The target was a Nudix hydrolase domain-containing protein.

Target sequence: MRWQVFGRRRVYGSEWVELWLDDVEIPGVGRVEHHVLRMPRACATAVVTDERGRFLLLYRHRFITGRWGWELPAGWVEAGEEPAAAIAREVEEETGWRPGRVEPLTEYFALTGISDARFHAFHVTGCTYVGEPRDAAEATRVEWLPEAEVVELLTGGQVSDGATQAALSYYLGPHRLAGG

Starting minibinder sequence: SQQELFEFLDKILDKFEEVADKILENGGDEDDLEDAFDEFKEILKAAVDDEDLFRFYAFMLKRRFRRVLERHK

Predicted starting complex, target first:
Amino acid sequence: MRWQVFGRRRVYGSEWVELWLDDVEIPGVGRVEHHVLRMPRACATAVVTDERGRFLLLYRHRFITGRWGWELPAGWVEAGEEPAAAIAREVEEETGWRPGRVEPLTEYFALTGISDARFHAFHVTGCTYVGEPRDAAEATRVEWLPEAEVVELLTGGQVSDGATQAALSYYLGPHRLAGG
Amino acid sequence: SQQELFEFLDKILDKFEEVADKILENGGDEDDLEDAFDEFKEILKAAVDDEDLFRFYAFMLKRRFRRVLERHK
């Protein structure tokens, strides 16, 4: 059943995130005030492969979770920027590899129970090395990994980033089975 | 600094690869290589307090192990 929204109020807002309280009627439950995180910007991620079938991954620390983990290149889509352009920029800035071809892979909402956060995943190929990444080297390690090693990281619990898991799992499974 | 820690740990990986190459050059086998791997893994475990970083360097050590095996085939 469709839940009906009778009103909304913004509790907090910035160019990065908005917290709203929505007045919602839940069938069979009643009227509740539901927390909603509205994200002004989409996020883009890249499954980057080379001619040998290796994957470009980063190893980095995330202050929010306090964890180190392996991740795909990713970043915010800036105002007025197309998602494909955003991810091409982010791949180069984070890894020092300039994309040649950027193709859509999948799109999804990451946390539909609380947020409209939208993700655009791309398959990126034809990369050429253009120098050291512009991010501080201390915060990020960049590696080309054979597929077997990527699967090892996924099954071994060294990928805690949801956007990374989503894009890699889609690419390695459904995308291939559908002939992609 | 964090940079200095990573440089130190990377040198441990480099040393393992050097030792592993010499083992095979001197007629050692994969069992001898596994013994060296286990020893260096303990060295990494003693050098790194953070479990995530230890798992990273253990993974990288395993990549060096595979690379040495491939090089000597």
């Amino acid at each position: 059943m469709r839940w009906q929204v009778f009103g909304r109020r913004r509790v907090y807002g910035s160019e990065w995130v908005e917290l709203w309280l929505d007045d919602v009627e839940i069938p069979g439950v009643g009227r509740v005030e539901h927390h909603v995180l509205r994200m002004p910007r989409a996020c883009a991620t890249a499954v980057v492969t080379d001619e040998r079938g290796r994957f470009l991954l980063l190893y980095r620390h995330r202050f929010i979770t306090g964890r180190w983990g392996w991740e795909l290149p990713a970043g915010w889509v800036e105002a007025g920027e197309e998602p494909a352009a955003a991810i091409a920029r982010e791949v180069e800035e984070e890894t020092g590899w300039r994309p040649g071809r950027v193709e859509p892979l999948t799109e999804y909402f990451a946390l539909t129970g609380i947020s409209d956060a939208r993700f655009h995943a791309f398959h990126v190929t034809g990369c050429t090395y253009v120098g050291e990444p512009r991010d501080a080297a201390e915060a990020t390690r960049v590696e080309w990994l054979p597929e077997a090693e990527v699967v090892e990281l996924l099954t071994g619990g060294q990928v805690s980033d949801g956007a990374t898991q989503a894009a890699l799992s889609y690419y390695l499974g459904p995308h291939r089975l559908a002939g992609g | 600094s964090q940079q200095e820690l990573f440089e130190f740990l990377d040198k441990i990986l480099d040393k393992f690869e050097e030792v592993a190459d010499k083992i095979l050059e001197n007629g050692g086998d994969e069992d001898d290589l596994e013994d060296a791997f286990d020893e260096f893994k303990e060295i990494l475990k003693a050098a790194v307090d953070d479990e995530d970083l230890f798992r990273f360097y253990a993974f990288m050590l395993k990549r060096r192990f595979r690379r040495v095996l491939e090089r000597h085939k």

All structures and effects described here were computed rather than measured, with each outcome reflecting a model's assessment of the interface.

The first candidate combined the binder substitutions F6I and D50W, and it ranked worse than the starting design. In helix 1, F6 had rested against the target's W68, whereas I6 met target A139 instead. The loop residue W50 reached target H61 and W68, but binder Q2 lost touch with W68, and binder L53 with both W68 and target Y59. The new tryptophan apparently did not make up for these losses, and the starting design remained the template.

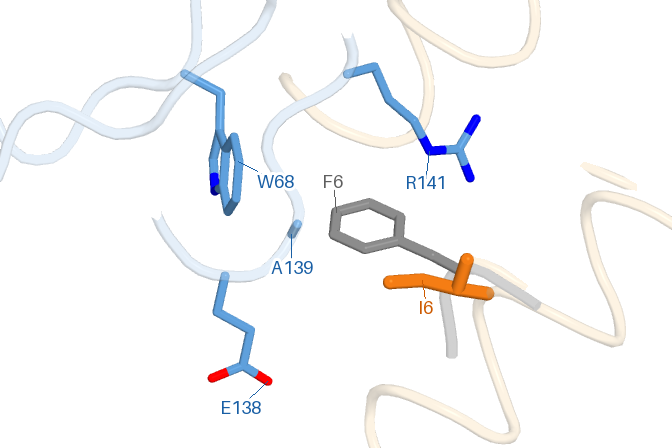
F6I near target W68, A139 and R141, with the old side chain in gray, the new one in orange and target residues in blue. Throughout, dashed lines are the polar contacts of just the one model drawn; only those that persist from model to model count as bonds in the text.

With D10Y and M60V together, predicted affinity fell sharply. D10 in helix 1 had formed a salt bridge with target R141, and M60 in helix 3 had lain against target W70. The candidate could not be placed reliably on the target, so its contacts were unknown, and this pair alone could not show which substitution was responsible.

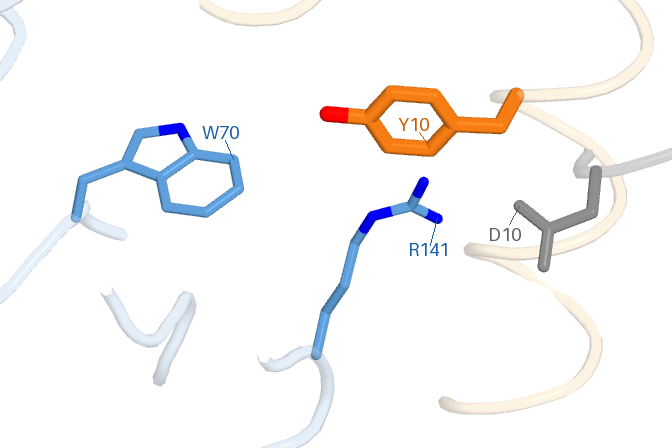
D10Y with target W70 and R141.

D10G, made on its own, underperformed the template in silico. Glycine has no side chain to pair with target R141, and it kept no consistent contact with the target. Losing the salt bridge was the likely cost, although glycine also tends to destabilize helices.

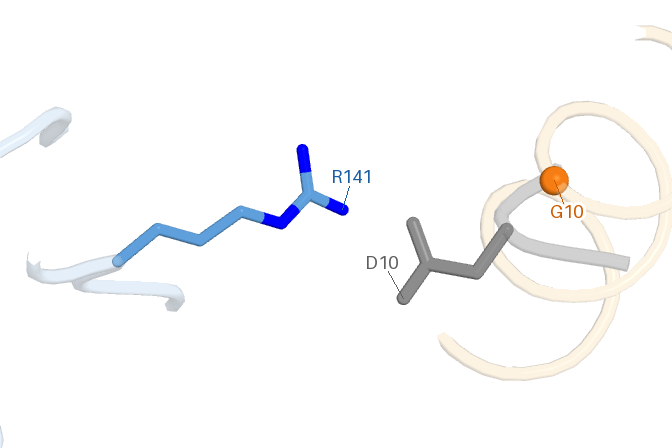
D10G beside target R141.

Next came L53N in helix 3, and predicted affinity rose. The leucine had made nonpolar contact with the target's Y59 and W68. Asparagine stayed against W68 and added hydrogen bonding to Y59, including a bond involving backbone atoms. This suggested that the site rewarded a polar side chain able to bond to the tyrosine. The candidate became the template.

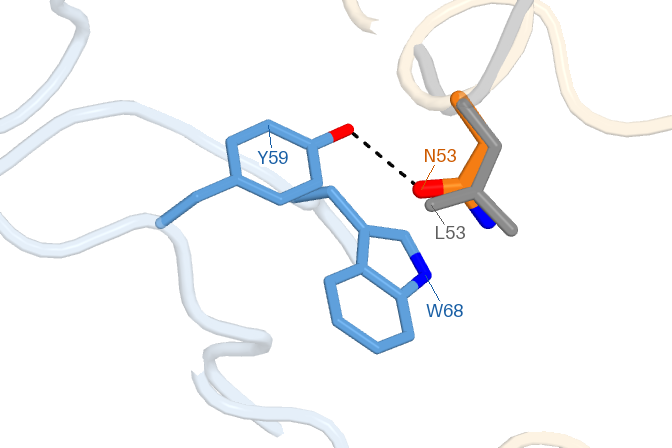
L53N with target Y59 and W68.

F56V was predicted to be strongly deleterious. From the middle of helix 3, the phenylalanine had touched target Y59, W70 and R141, and with valine the model found no dependable binding arrangement. A short, branched side chain probably could not span the space that the ring had filled.

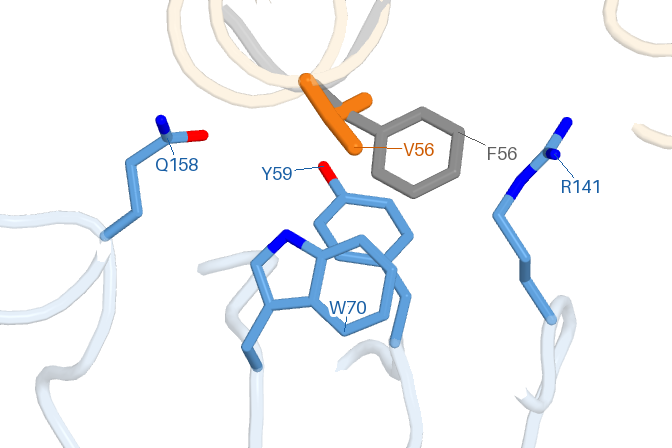
F56V among target Y59, W70, R141 and Q158.

D10Y then returned without a partner and ranked far worse than the template. Again the binder's position on the target was uncertain. Tyrosine removed the negative charge facing target R141 and added considerable bulk, which might explain why it fared worse than glycine had. It could have accounted for the earlier result with M60V, leaving the effect of that substitution unknown.

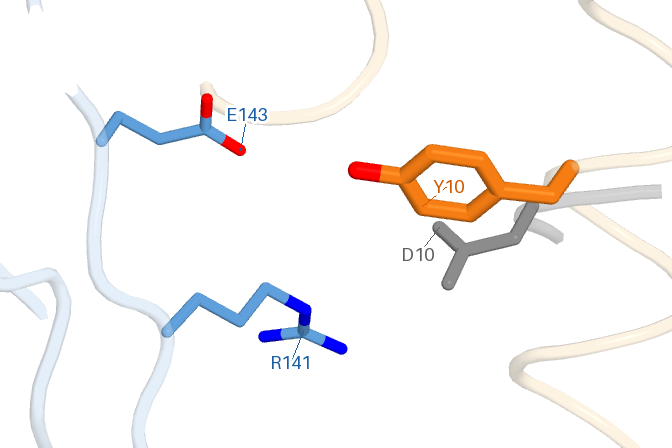
D10Y near target R141 and E143.

Pairing Y57E with F59V in helix 3 lowered predicted affinity steeply. Y57 had hydrogen-bonded to target R141, but E57 found no lasting partner despite its complementary charge. Binder F59 had nestled among target W70, L145, E149, E152 and L153, while V59 only grazed W70, L153 and Q158. Binder F6 gained contact with target Y59 and R141, evidently too little to compensate. Either substitution, or both, could have caused the drop.

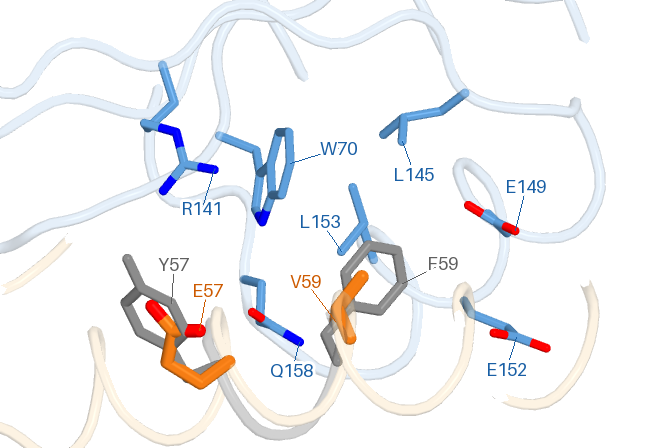
F59V and Y57E with target W70, R141, L145, E149, E152, L153 and Q158.

The candidate carrying Q2E and Y57R also ranked far worse. E2, near the start of helix 1, leaned on target W68 just as the glutamine had. R57, however, replaced the hydrogen bond to target R141 with a positive charge close to that arginine. Binder N53 also lost its backbone hydrogen bond with target Y59, which binder F6 now touched. Repulsion between the arginines was a plausible cause, though it was not isolated.

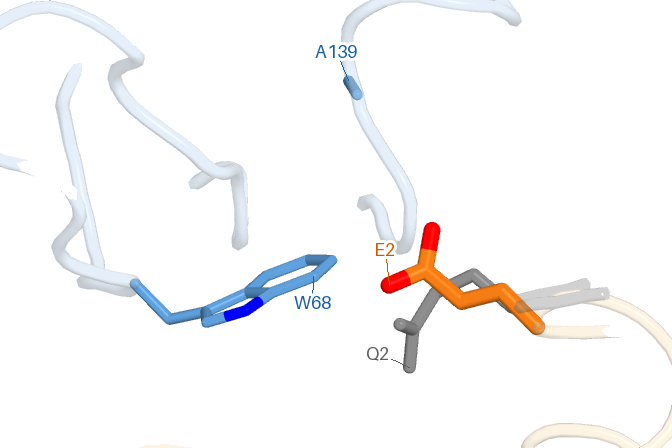
Q2E beside target W68 and A139.

When Y57R was combined with F56E instead, predicted affinity fell, though less steeply. E56 preserved the ring's contacts with target Y59 and W70 and formed a salt bridge with target R141, while R57 again sat close to that like charge. Binder R55 gained a backbone hydrogen bond with target Q158. The glutamate may have eased the repulsion, but the pair still did not match the original aromatic residues.

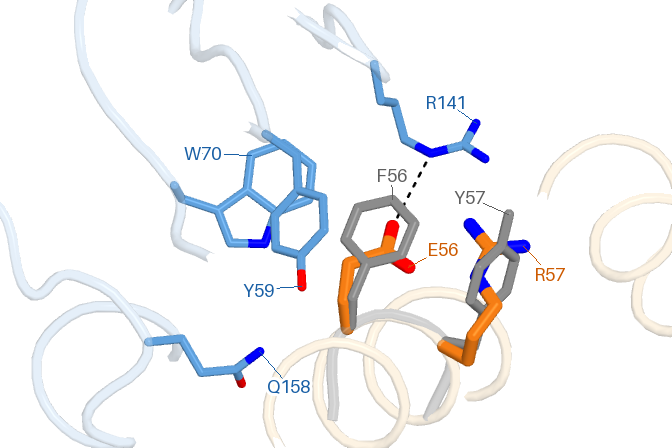
F56E and Y57R with target Y59, W70, R141 and Q158.

Q2I together with F56Y outperformed the template in silico. I2 kept the contact with target W68, offering its indole a more hydrophobic partner than glutamine. Y56 retained the phenylalanine's contacts with target Y59, W70 and R141, and binder F6 now reached R141 too. With the contacts so similar, a subtly better fit was one possible explanation, and neither substitution could be credited alone. Both joined L53N in the new template.

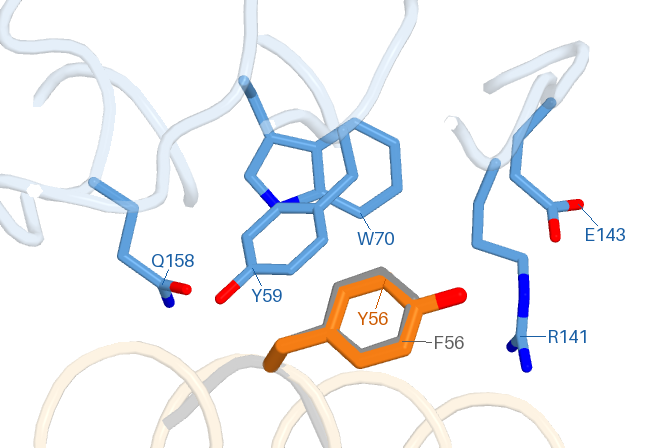
F56Y among target Y59, W70, R141, E143 and Q158.

The combination of D50N and N53H was predicted to be neutral. D50 had only brushed target W68, and N50 made no persistent contact. H53 preserved the asparagine's hydrogen bonding to target Y59 and its contact with W68, and also laid its ring against Y59. Elsewhere, binder F6 gained contact with that tyrosine, while binder F59 and K62 lost their interactions with target E152. Gains and losses may have cancelled, and the template was kept.

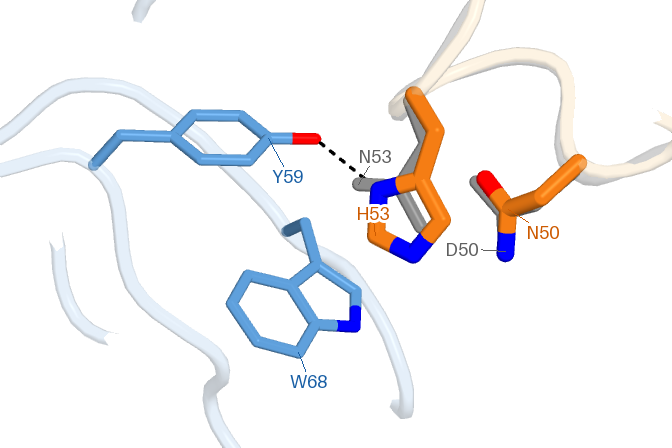
N53H and D50N with target Y59 and W68.

Q3E in helix 1 left the ranking essentially unchanged. The glutamine had made only marginal contact with target A139. Glutamate settled against target E138, adding contact but also bringing negative charges together. The position seemed peripheral enough to tolerate this, and the substitution was not carried forward.

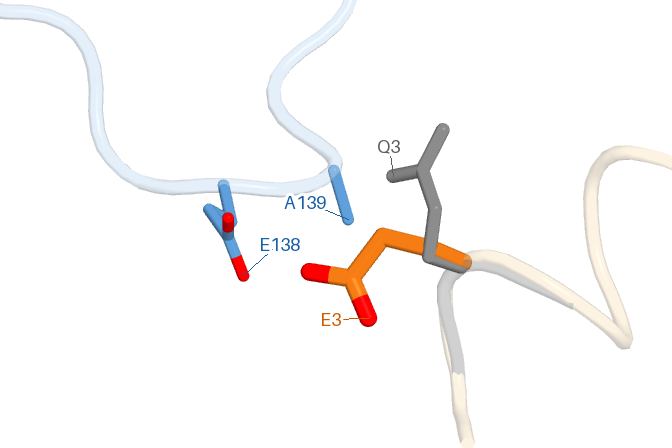
Q3E near target E138 and A139.

With K62H in helix 3, predicted affinity dropped a long way. The lysine had formed a salt bridge with target E152, which the histidine scarcely reached. Histidine is shorter and mostly uncharged at neutral pH, so the result pointed to a need for both reach and positive charge here.

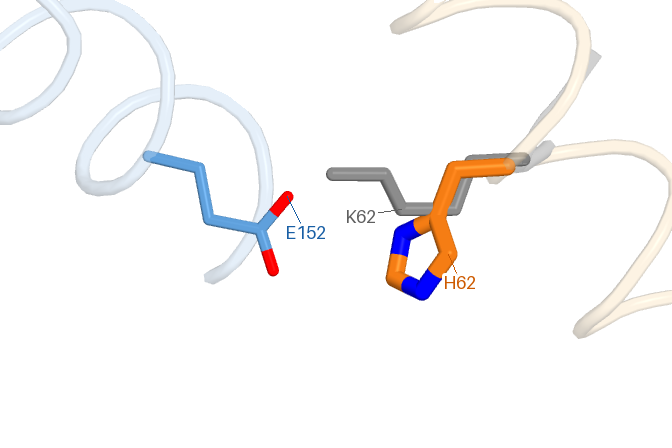
K62H facing target E152.

F59K underperformed by a wide margin in silico. The phenylalanine had occupied the patch formed by target W70, L145, E149, E152 and L153, and the lysine candidate yielded no trustworthy model of the complex. The nearby glutamates might seem to invite a positive charge, but the tryptophan and leucines probably called for a large nonpolar ring, in keeping with the sparse contacts of V59 earlier.

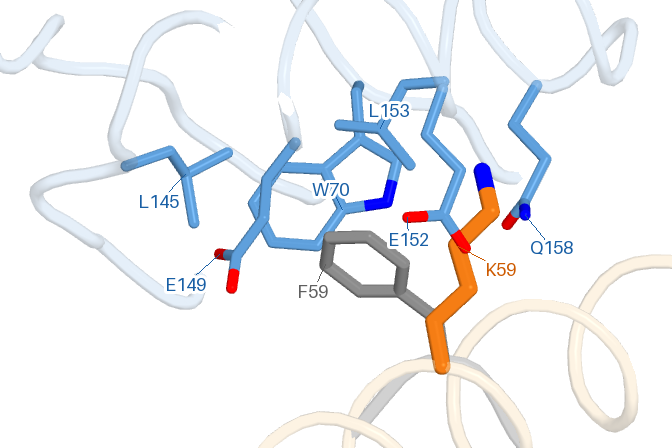
F59K, laid onto the earlier design's pose, with target W70, L145, E149, E152, L153 and Q158.

A candidate with D50E and K62Q ranked worse. E50 skimmed target W68 much as the aspartate had, but neutral Q62 gave up the salt bridge to target E152 and held no regular contact. Binder N53 also lost its backbone hydrogen bond with target Y59. The missing charge fitted the K62H result, although D50E may have contributed.

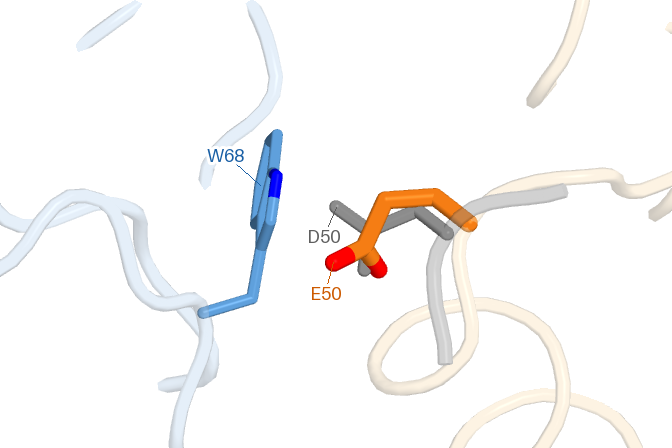
D50E beside target W68.

For D52Y in helix 3, the predicted effect was severely deleterious. The aspartate had formed a salt bridge with target R67 and a hydrogen bond to the backbone of target W68. Tyrosine still touched both residues and kept a backbone hydrogen bond with target Y59, but it reduced the R67 salt bridge to a hydrogen bond and lost the bond to W68. A compact carboxylate appeared to serve this site much better than a ring.

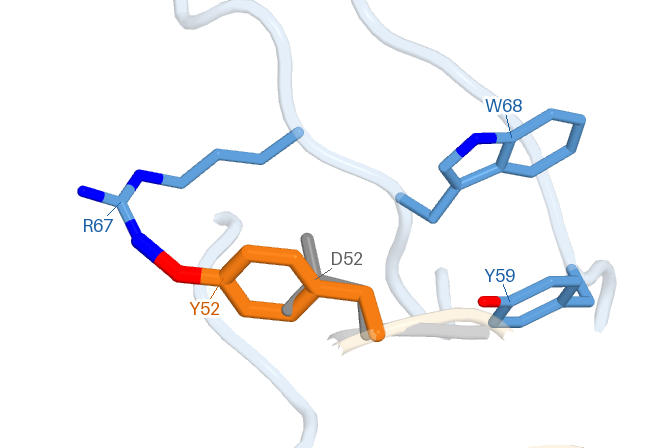
D52Y with target Y59, R67 and W68.

Predicted affinity fell with the conservative substitution D10E. The salt bridge to target R141 survived, so the contacts did not explain the decline. The longer side chain may have paired less comfortably, and alongside the glycine and tyrosine results this suggested that length mattered as well as charge.

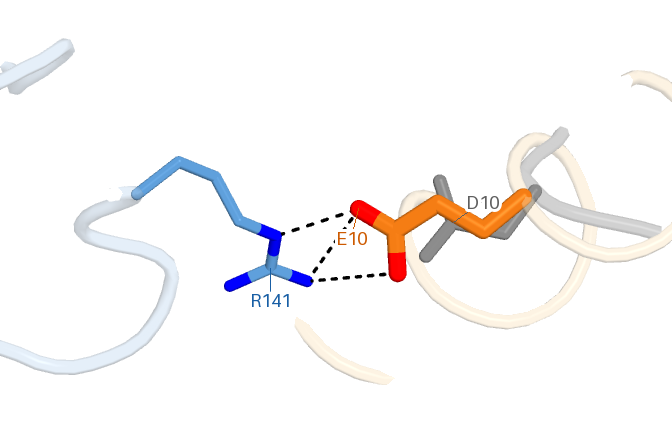
D10E facing target R141.

The best design overall carried Q2I, L53N and F56Y. It ranked far better than the starting design, and its interface was predicted with confidence.

Final sequence: SIQELFEFLDKILDKFEEVADKILENGGDEDDLEDAFDEFKEILKAAVDDEDNFRYYAFMLKRRFRRVLERHK

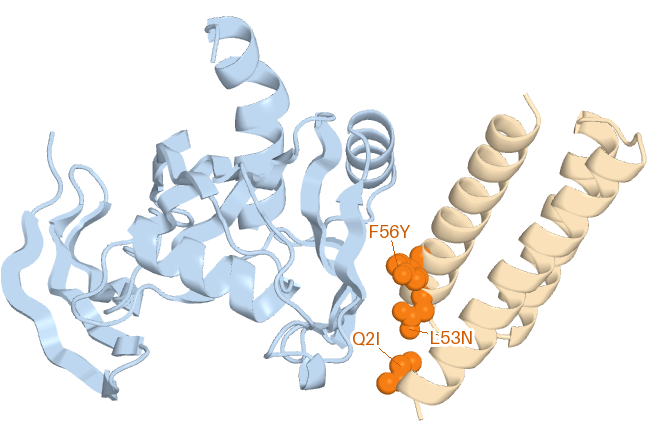
The final complex, with the target in pale blue, the binder in pale orange and the side chains that differ from the start as orange spheres.

For this target, the predictions favor a binder whose helix 3 presents an aromatic core: a ring at position 56 against target Y59, W70 and R141, and phenylalanine at 59 against target W70, L145 and L153. Tyrosine at 57 hydrogen-bonds to target R141, and a hydrogen-bonding residue such as asparagine at 53 suits target Y59. From helix 1, I2 and F6 cover target W68.

Around this core, the predictions favor matched charges: aspartate at binder positions 10 and 52 for target R141 and R67, and lysine at 62 for target E152. Binder R63 and R66, never varied, add modelled salt bridges to the acidic patch of target E143, E149 and E152.

The predictions weigh against shrinking the core rings, placing lysine at 59, replacing either key aspartate with tyrosine, lengthening or removing the side chain at 10, and removing the charge at 62. Arginine at 57, close to target R141, also looks unfavorable, although it was only tried alongside other substitutions.